Design review of a nanobody against a bacterial HAD-superfamily hydrolase

The target was a bacterial HAD-superfamily hydrolase of subfamily IA, variant 3. Its site spanned helices and adjoining loops, with a hydrophobic patch flanked by charged side chains and exposed backbone.

Target sequence: MKAFFFDLDGTLTDSRTGLHDSFRAAIEAIGVMPLGDAELDLFLGTPLPEMFRTLKADISQAGIEAGIDAFRAYYETHGIRQNRAYPGVREMLEALKTRRIPVWVVTSKPQAYAERVIRDLGFADLVTDVVGAGLAELDTKSDLVKRALGEAGVAPGDAVMVGDRRYDVEGAKANGVVAVGVTWGYGTREELESAGCDRLVESVSEFCQIFIDRSIVLRTRTAAAAC

Starting nanobody: EVQLVESGGGLVQPGGSLRLSCTTSTSIFRFPLMGWYRQAPGKQRELVASIFPSGSAYYADSMKGRFTISRDNARNTVFLEMNNLTTEDTAVYYCNAADLPNGVTVENYWGQGTQVTVSS

Computed backbone of the complex, before any changes:
């Protein structure tokens, strides 16, 4: 009895353009110089307050709130619409549903935004439920995985976390959940291997071959990267 | 434990140049952002320049054109080349490295500071 937990941005959806443009609005509001795409990529999956504290070590709470307000103003009107599923994701979700394998979205994105993205992509009937961040955006991926385990009623050994960033791997491992790193999103192979993923997967097709067609069961590892 | 070791400060006449160095005790790739701040007597600490792992550099407006930040990834070192110095550049210069170890909470590391004094 297995459940899959998927990250959203960078795993199921390509949200780079919408997030980058929303980050640019936020960065302008906090008085940081414009950043290029490579620099903005470093912050995909990072809570907004921590992105701002990284960019401006002395930022005030009022500055953080201004950055969040600017991000949300742009994201809600433009950025949230700039999402596309990665190739093969819909077919993967349909195959999992046909096999009656529960699918949970586990994301640092605020709950309401994540639910809207899932609806807009036509995935609402393919996903069992969504565990997104709270309004304060203080949830670590570890917190979200733990919450998803509780809400799904699933033991850690019966879940697999699938994500594209080191935070997904670290959050899974902190809960004793198998971590599958995917390379088609925003993180690098090196980032995922260094975080200690249990399996590295390079395409949605390969994911389906391993976990759907062959039904391979992975176990968590406690030491050196073993991808 | 992360340690940042600064060097290269000193006394220089107006119009002169200095090169500051900051070497980290750990891999420089650990940090999504490194940079230099400065604090003059009685003033708040202010950003001078920042550099990303890509080598992309960003400067406070007043330093544009006079200061250059760079990094040597193999030696885990960040440099600040300061040219055409004026008395207004007199300050303690601090190396900063931002780390995001759990993806949620930033940890900032600071060097001990190196004094730059511009006077005739």
């Amino acid at each position: 009895m297995k459940a899959f937990f998927f990250d959203l941005d960078g795993t199921l959806t390509d949200s780079r353009t919408g997030l980058h443009d929303s980050f640019r609005a936020a960065i302008e509001a906090i008085g940081v110089m414009p950043l290029g795409d490579a620099e903005l990529d470093l912050f995909l999956g990072t809570p907004l307050p921590e992105m701002f504290r990284t960019l401006k070590a002395d930022i005030s709470q009022a500055g953080i709130e201004a950055g969040i307000d600017a991000f949300r103003a742009y994201y809600e009107t433009h950025g949230i619409r700039q999402n596309r599923a990665y190739p093969g994701v819909r077919e993967m979700l349909e195959a999992l549903k046909t096999r009656r394998i529960p699918v949970w979205v586990v994301t640092s994105k605020p709950q309401a935004y994540a639910e809207r993205v899932i609806r807009d992509l036509g995935f609402a009937d393919l996903v069992t439920d969504v565990v997104g961040a709270g309004l304060a955006e203080l949830d670590t991926k570890s917190d979200l995985v733990k919450r998803a385990l509780g809400e799904a009623g699933v033991a850690p050994g019966d879940a697999v976390m699938v994500g594209d960033r080191r935070y997904d791997v670290e959050g899974a491992k902190a809960n004793g959940v198998v971590a599958v790193g995917v390379t088609w999103g925003y993180g690098t192979r090196e980032e995922l291997e260094s975080a200690g993923c249990d399996r590295l997967v390079e395409s949605v097709s390969e994911f389906c071959q391993i976990f759907i067609d062959r039904s391979i069961v992975l176990r968590t590892r406690t030491a050196a990267a073993a991808c | 434990e992360v340690q940042l070791v600064e060097s290269g400060g000193g006394l220089v006449q107006p119009g002169g140049s200095l090169r500051l160095s900051c070497t980290t005790s750990t891999s420089i790739f650990r940090f999504p952002l490194m940079g230099w701040y400065r604090q003059a007597p009685g003033k708040q600490r202010e950003l001078v320049a920042s550099i990303f792992p890509s080598g992309s550099a960003y400067y406070a407006d007043s330093m544009k054109g006079r200061f250059t930040i760079s990094r040597d990834n193999a030696r885990n070192t960040v440099f600040l080349e300061m040219n055409n110095l004026t008395t207004e550049d007199t300050a303690v210069y601090y190396c900063n490295a931002a780390d995001l170890p759990n993806g949620v909470t930033v940890e900032n590391y600071w060097g001990q500071g190196t004094q730059v004094t511009v006077s005739s």

All structures and outcomes here were computed predictions, and none was measured. In the starting model, the binder's CDR2 loop set Phe52 against target Leu35, Glu39, Leu42, Phe43 and Leu55. Its CDR3 loop made backbone hydrogen bonds to target Glu50 and Arg166, while framework Tyr37 and Trp110 rested on target Ala57. Each variant was built on, and compared with, the best design so far, called the template.

1. With L100V in CDR3, predicted affinity for the target worsened. Binder Leu100 had lain against target Thr46 and hydrogen-bonded through its backbone to target Arg166. The variant could not be placed reliably, perhaps because the shorter, beta-branched valine reached less far or altered the loop's shape. The template was kept.

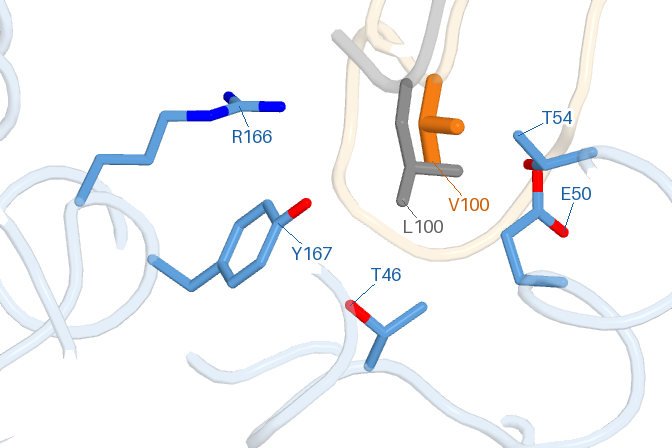
L100V, with the old side chain in gray, the new one in orange, and target Thr46, Glu50, Thr54, Arg166 and Tyr167 in blue. Throughout, dashed lines are the polar contacts of just the one model drawn; a bond that most other predictions lack is treated as absent in the text.

2. With F52K in CDR2 and V106K in CDR3, the modelled complex seemed far more loosely bound. Binder Phe52 had covered the hydrophobic patch, and Val106 had leaned on target Arg53 and Thr54. No dependable arrangement emerged. Burying a charge in the patch or placing one beside target Arg53 could each have been costly, and both mutations were dropped.

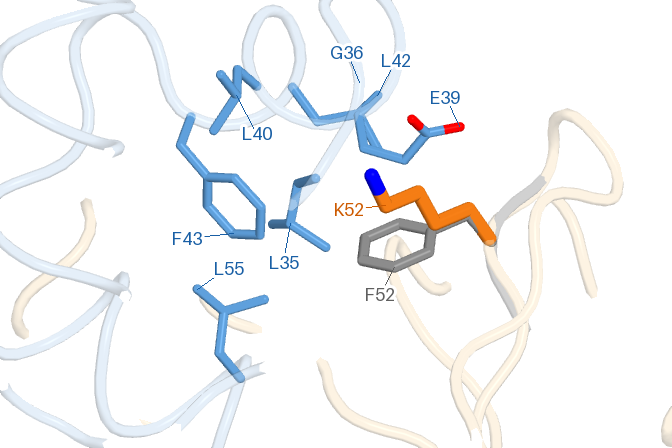
F52K, overlaid on the template's pose, with target Leu35, Glu39, Leu42, Phe43 and Leu55.

3. With S56W present in CDR2, the binder's hold was predicted to tighten. Binder Ser56 had hydrogen-bonded to target Glu39. Tryptophan gave up that bond but spread across target Pro34, Leu35 and Glu39, suggesting that the broad ring's coverage outweighed the loss. Binder Tyr37 and the backbone of Leu47 also engaged target Asp58. This variant became the template.

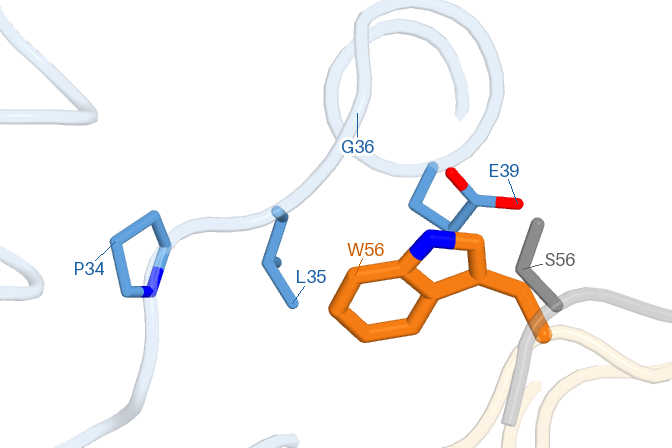
S56W beside target Pro34, Leu35, Gly36 and Glu39.

4. After F52N in CDR2 and G103E in CDR3, the binder was expected to bind far more loosely. Asparagine removed the aromatic ring from the hydrophobic patch, while glutamate added bulk and charge where binder Gly103 had only grazed target Gly45 to Pro47, Arg166 and Tyr167. The variant had no trustworthy placement and was discarded, with the two effects unresolved.

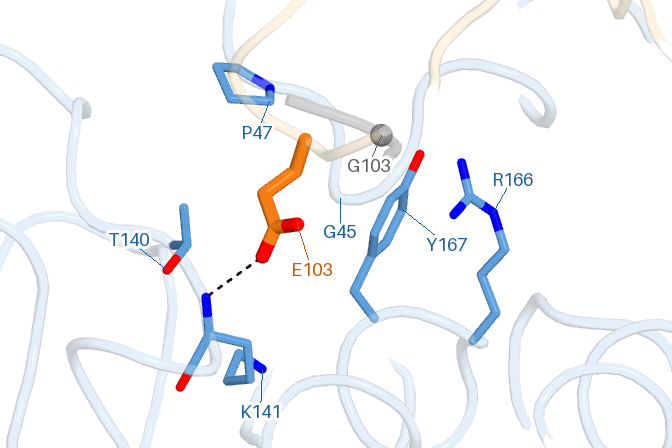
G103E among target Gly45, Pro47, Thr140, Lys141, Arg166 and Tyr167.

5. G103A in CDR3 was predicted to be a wash. The added methyl group settled against target Tyr167, which glycine had merely brushed. The position evidently had room for a small side chain, but the contact brought no clear benefit, and the template kept glycine.

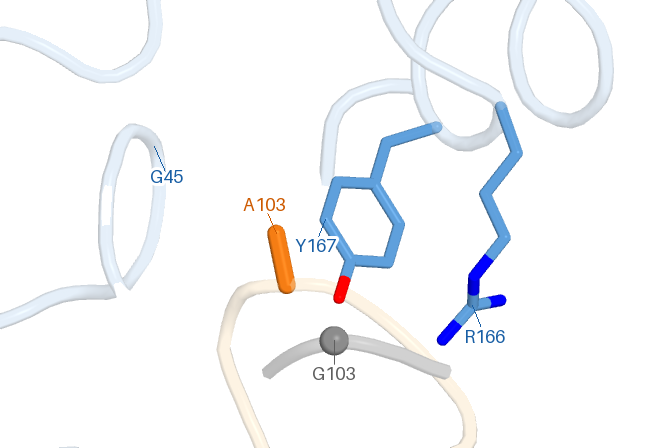
G103A with target Gly45, Arg166 and Tyr167.

6. L100Q in CDR3 seemed to diminish computed affinity sharply and was not kept. Leucine's contacts with target Thr46 and Arg166 gave way to an uncertain placement. Glutamine has comparable reach but a polar tip, so together with the valine result, this suggested that both leucine's shape and its hydrophobicity mattered.

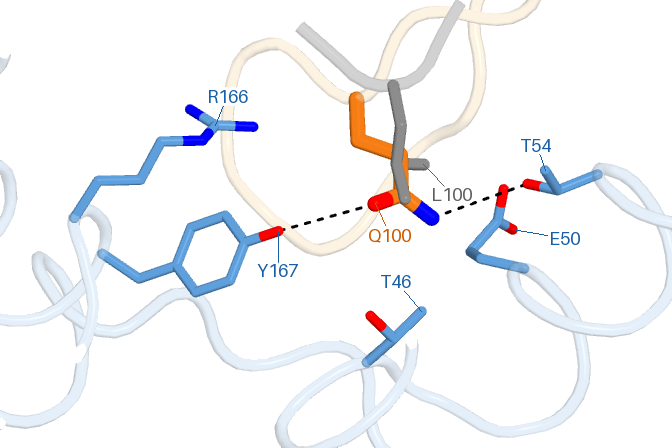
L100Q with target Thr46, Glu50, Thr54, Arg166 and Tyr167.

7. For Y58K in CDR2 with G103N in CDR3, predicted affinity worsened. Binder Tyr58 had lain across target Val32, Met33 and Leu55 and hydrogen-bonded to the Leu55 backbone, whereas binder Gly103 made only glancing contact. Losing the tyrosine was a plausible cause, but the new pose was unreliable and the asparagine may have contributed. The template stood.

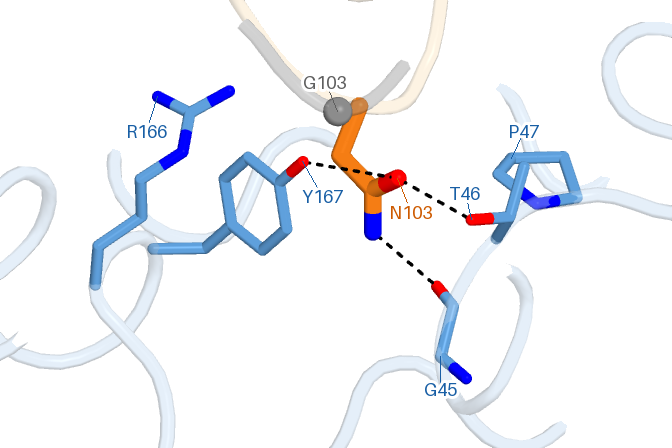
G103N near target Gly45, Thr46, Pro47, Arg166 and Tyr167.

8. With Y58F in CDR2, the modelled complex seemed more loosely bound. The ring still met target Val32 and Met33, but touched Leu35 in place of Leu55 and could no longer hydrogen-bond to the Leu55 backbone. The framework contacts with target Asp58 also disappeared. Because only a hydroxyl had been removed, its bond probably helped seat this side of the binder. Tyrosine stayed.

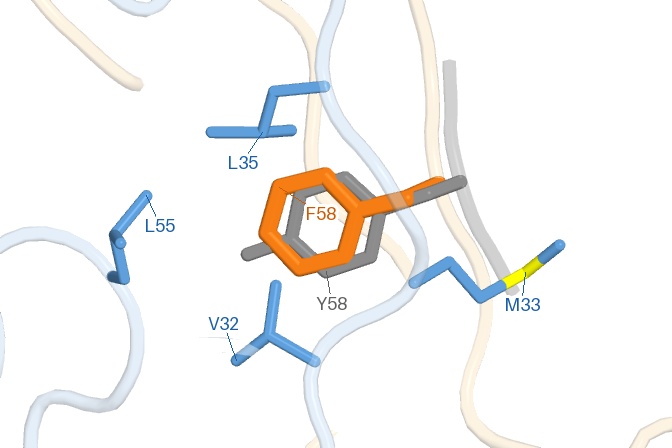
Y58F against target Val32, Met33, Leu35 and Leu55.

9. With W56Q in CDR2 and N108F in CDR3 present, the binder's hold was predicted to stay about the same. Binder Gln56 kept only target Glu39 of the tryptophan's partners, while Phe108 pressed on target Ala57, which asparagine had hardly reached. Binder Pro53 gained contact with target Leu42, but the framework lost its hydrogen bond to target Ala57 and its contacts with Asp58. Gains and losses may have cancelled, and neither mutation was adopted.

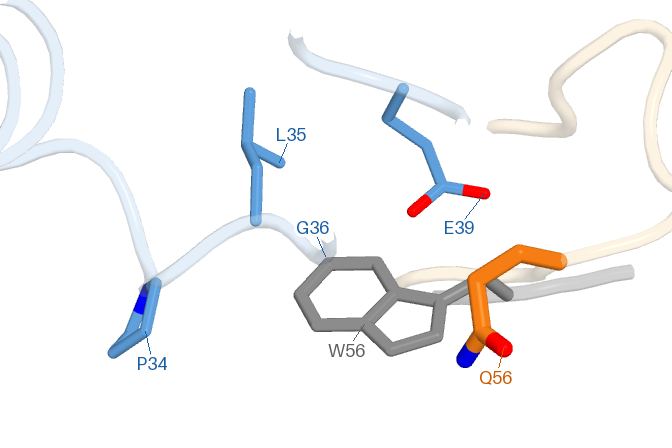
W56Q beside target Pro34, Leu35, Gly36 and Glu39.

10. After V104G and V106A in CDR3, the binder was expected to bind more tightly. Binder position 104 remained at the fringe of the interface. Ala106 kept the backbone hydrogen bond to target Glu50 and sat against Glu50 and Arg53, where valine had met Arg53 and Thr54. Binder Leu100 reached target Phe43, binder Trp56 reached target Gly36, and the binder's Gly103 backbone bonded to target Glu170, although its Pro101 lost a bond to target Arg166. Smaller side chains may have let the loop settle better. Both mutations entered the template, their separate shares unknown.

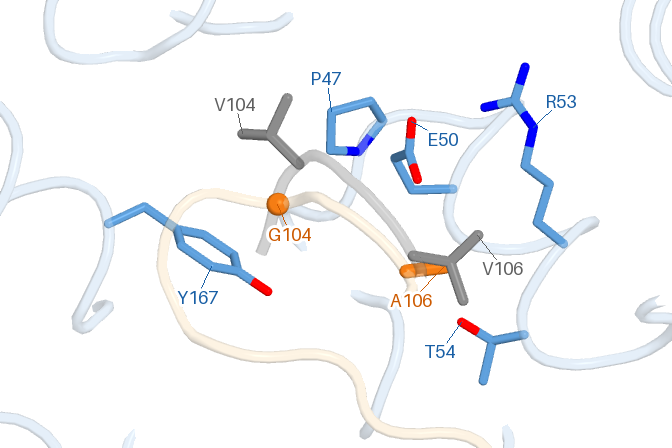
V104G and V106A with target Pro47, Glu50, Arg53, Thr54 and Tyr167.

11. W56S in CDR2 with N102D in CDR3 was predicted to be a large setback. Serine restored the hydrogen bond to target Glu39 but surrendered tryptophan's packing and its bond to the target Pro34 backbone. Binder Asp102 brought a negative charge against target Glu170, which asparagine had only skimmed. Although binder Leu100 gained target Tyr167, binder Phe52 lost target Phe43, and binder Tyr58 lost target Val32 and its bond to Leu55. Reduced packing and charge repulsion probably both contributed, and the pair was dropped.

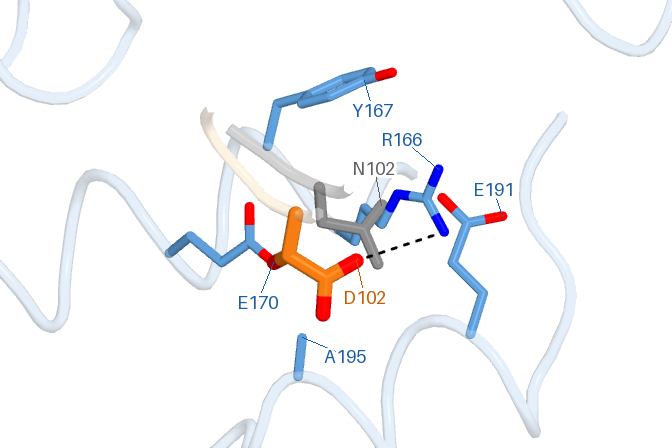
N102D among target Arg166, Tyr167, Glu170, Glu191 and Ala195.

12. S50F in CDR2 with P101G in CDR3 seemed to diminish computed affinity greatly. Neither original residue had a persistent target contact in the template, and the variant could not be positioned with confidence, so contacts did not explain the result. Crowding by phenylalanine or a floppier loop without proline were possibilities. The template was unchanged.

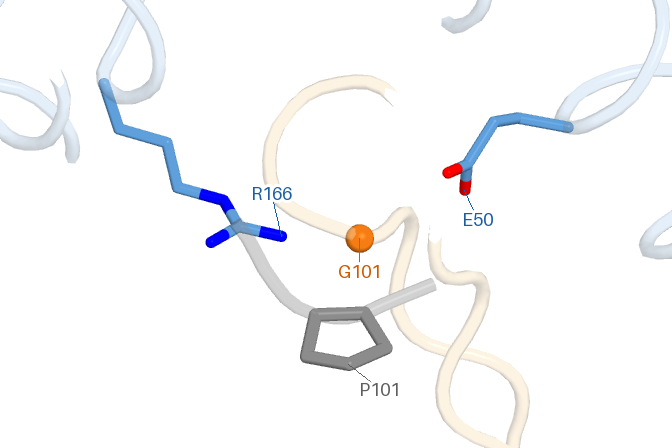
P101G with target Glu50 and Arg166.

13. For F52E in CDR2 with P101G in CDR3, predicted affinity worsened greatly. Glutamate put a charge where the ring had met target Leu35, Leu42, Phe43 and the likewise acidic Glu39. No credible pose resulted, and the variant was set aside. Lysine, asparagine and glutamate together pointed to a need for hydrophobic bulk at binder position 52, although each came with a second mutation.

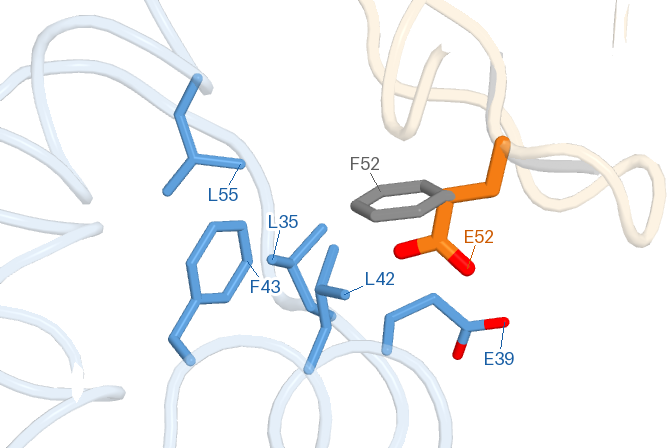
F52E, overlaid on the template's pose, with target Leu35, Glu39, Leu42, Phe43 and Leu55.

14. With D99N and N108H in CDR3, the modelled complex seemed more tightly bound. Binder Asn108 had bonded to the target Arg53 backbone and touched Ala57. Histidine kept both contacts, and also rested on target Thr54 and bonded to its backbone. Binder Asn99 just reached target Thr54, whereas aspartate had no lasting contact. Farther away, binder Tyr59 and Asp61 paired backbone to backbone with target Met33 and Gly31, and binder Leu47 met target Lys56, while binder Leu33, Ala98 and Leu100 lost some packing. The ring's fit, the removed charge or both may have helped. The pair joined the template.

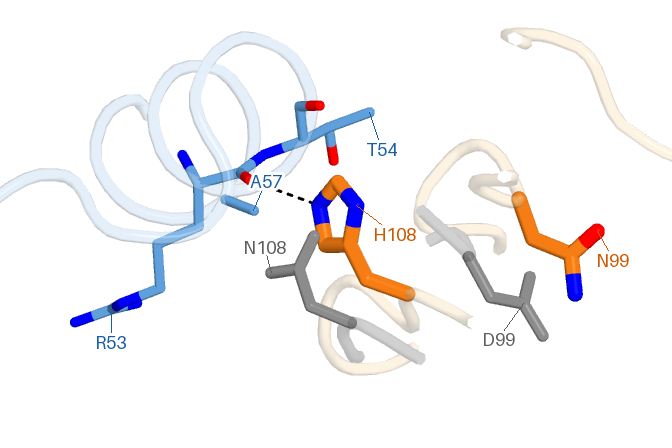
D99N and N108H with target Arg53, Thr54 and Ala57.

15. With Y58F in CDR2 and G103R in CDR3 present, the binder's hold was predicted to loosen greatly. Phenylalanine again removed the hydroxyl that bonded to the target Leu55 backbone, and arginine put a long, charged side chain near target Arg166, Tyr167 and Glu170. Crowding there may have compounded the hydroxyl's loss, but the pose was too uncertain to tell. Neither mutation was kept.

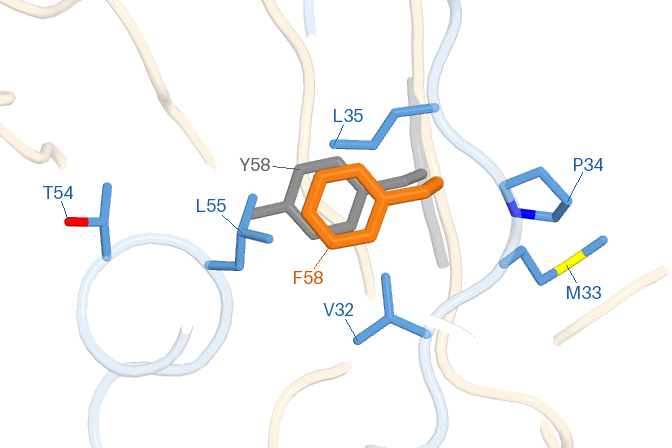
Y58F, overlaid on the template's pose, with target Val32, Met33, Pro34, Leu35, Thr54 and Leu55.

The best design was variant 14, carrying S56W, D99N, V104G, V106A and N108H. It was predicted to bind far better than the start, with moderate confidence in the modelled interface.

Final sequence: EVQLVESGGGLVQPGGSLRLSCTTSTSIFRFPLMGWYRQAPGKQRELVASIFPSGWAYYADSMKGRFTISRDNARNTVFLEMNNLTTEDTAVYYCNAANLPNGGTAEHYWGQGTQVTVSS

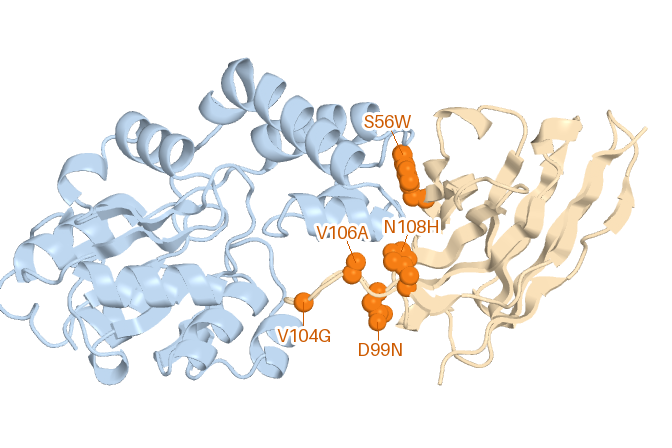
The whole final complex, with the target in pale blue, the binder in pale orange and the side chains changed from the start as orange spheres.

The predictions favored an aromatic CDR2 on the binder: Phe52 over target Leu35, Leu42 and Phe43, Trp56 along target Pro34 to Gly36, and Tyr58 with its hydroxyl on the target Leu55 backbone. In CDR3 they favored leucine at 100, a small residue at 103, small residues at 104 and 106 together, and neutral Asn99 paired with His108, which bonded to the target backbone at Arg53 and Thr54. They disfavored shortening binder Leu100, making it polar, or removing the Tyr58 hydroxyl. On the weaker evidence of paired mutations, they also argued against polar residues at binder position 52, an acid at 102 facing target Glu170, bulk at binder positions 50, 103 or 106, and glycine in place of Pro101.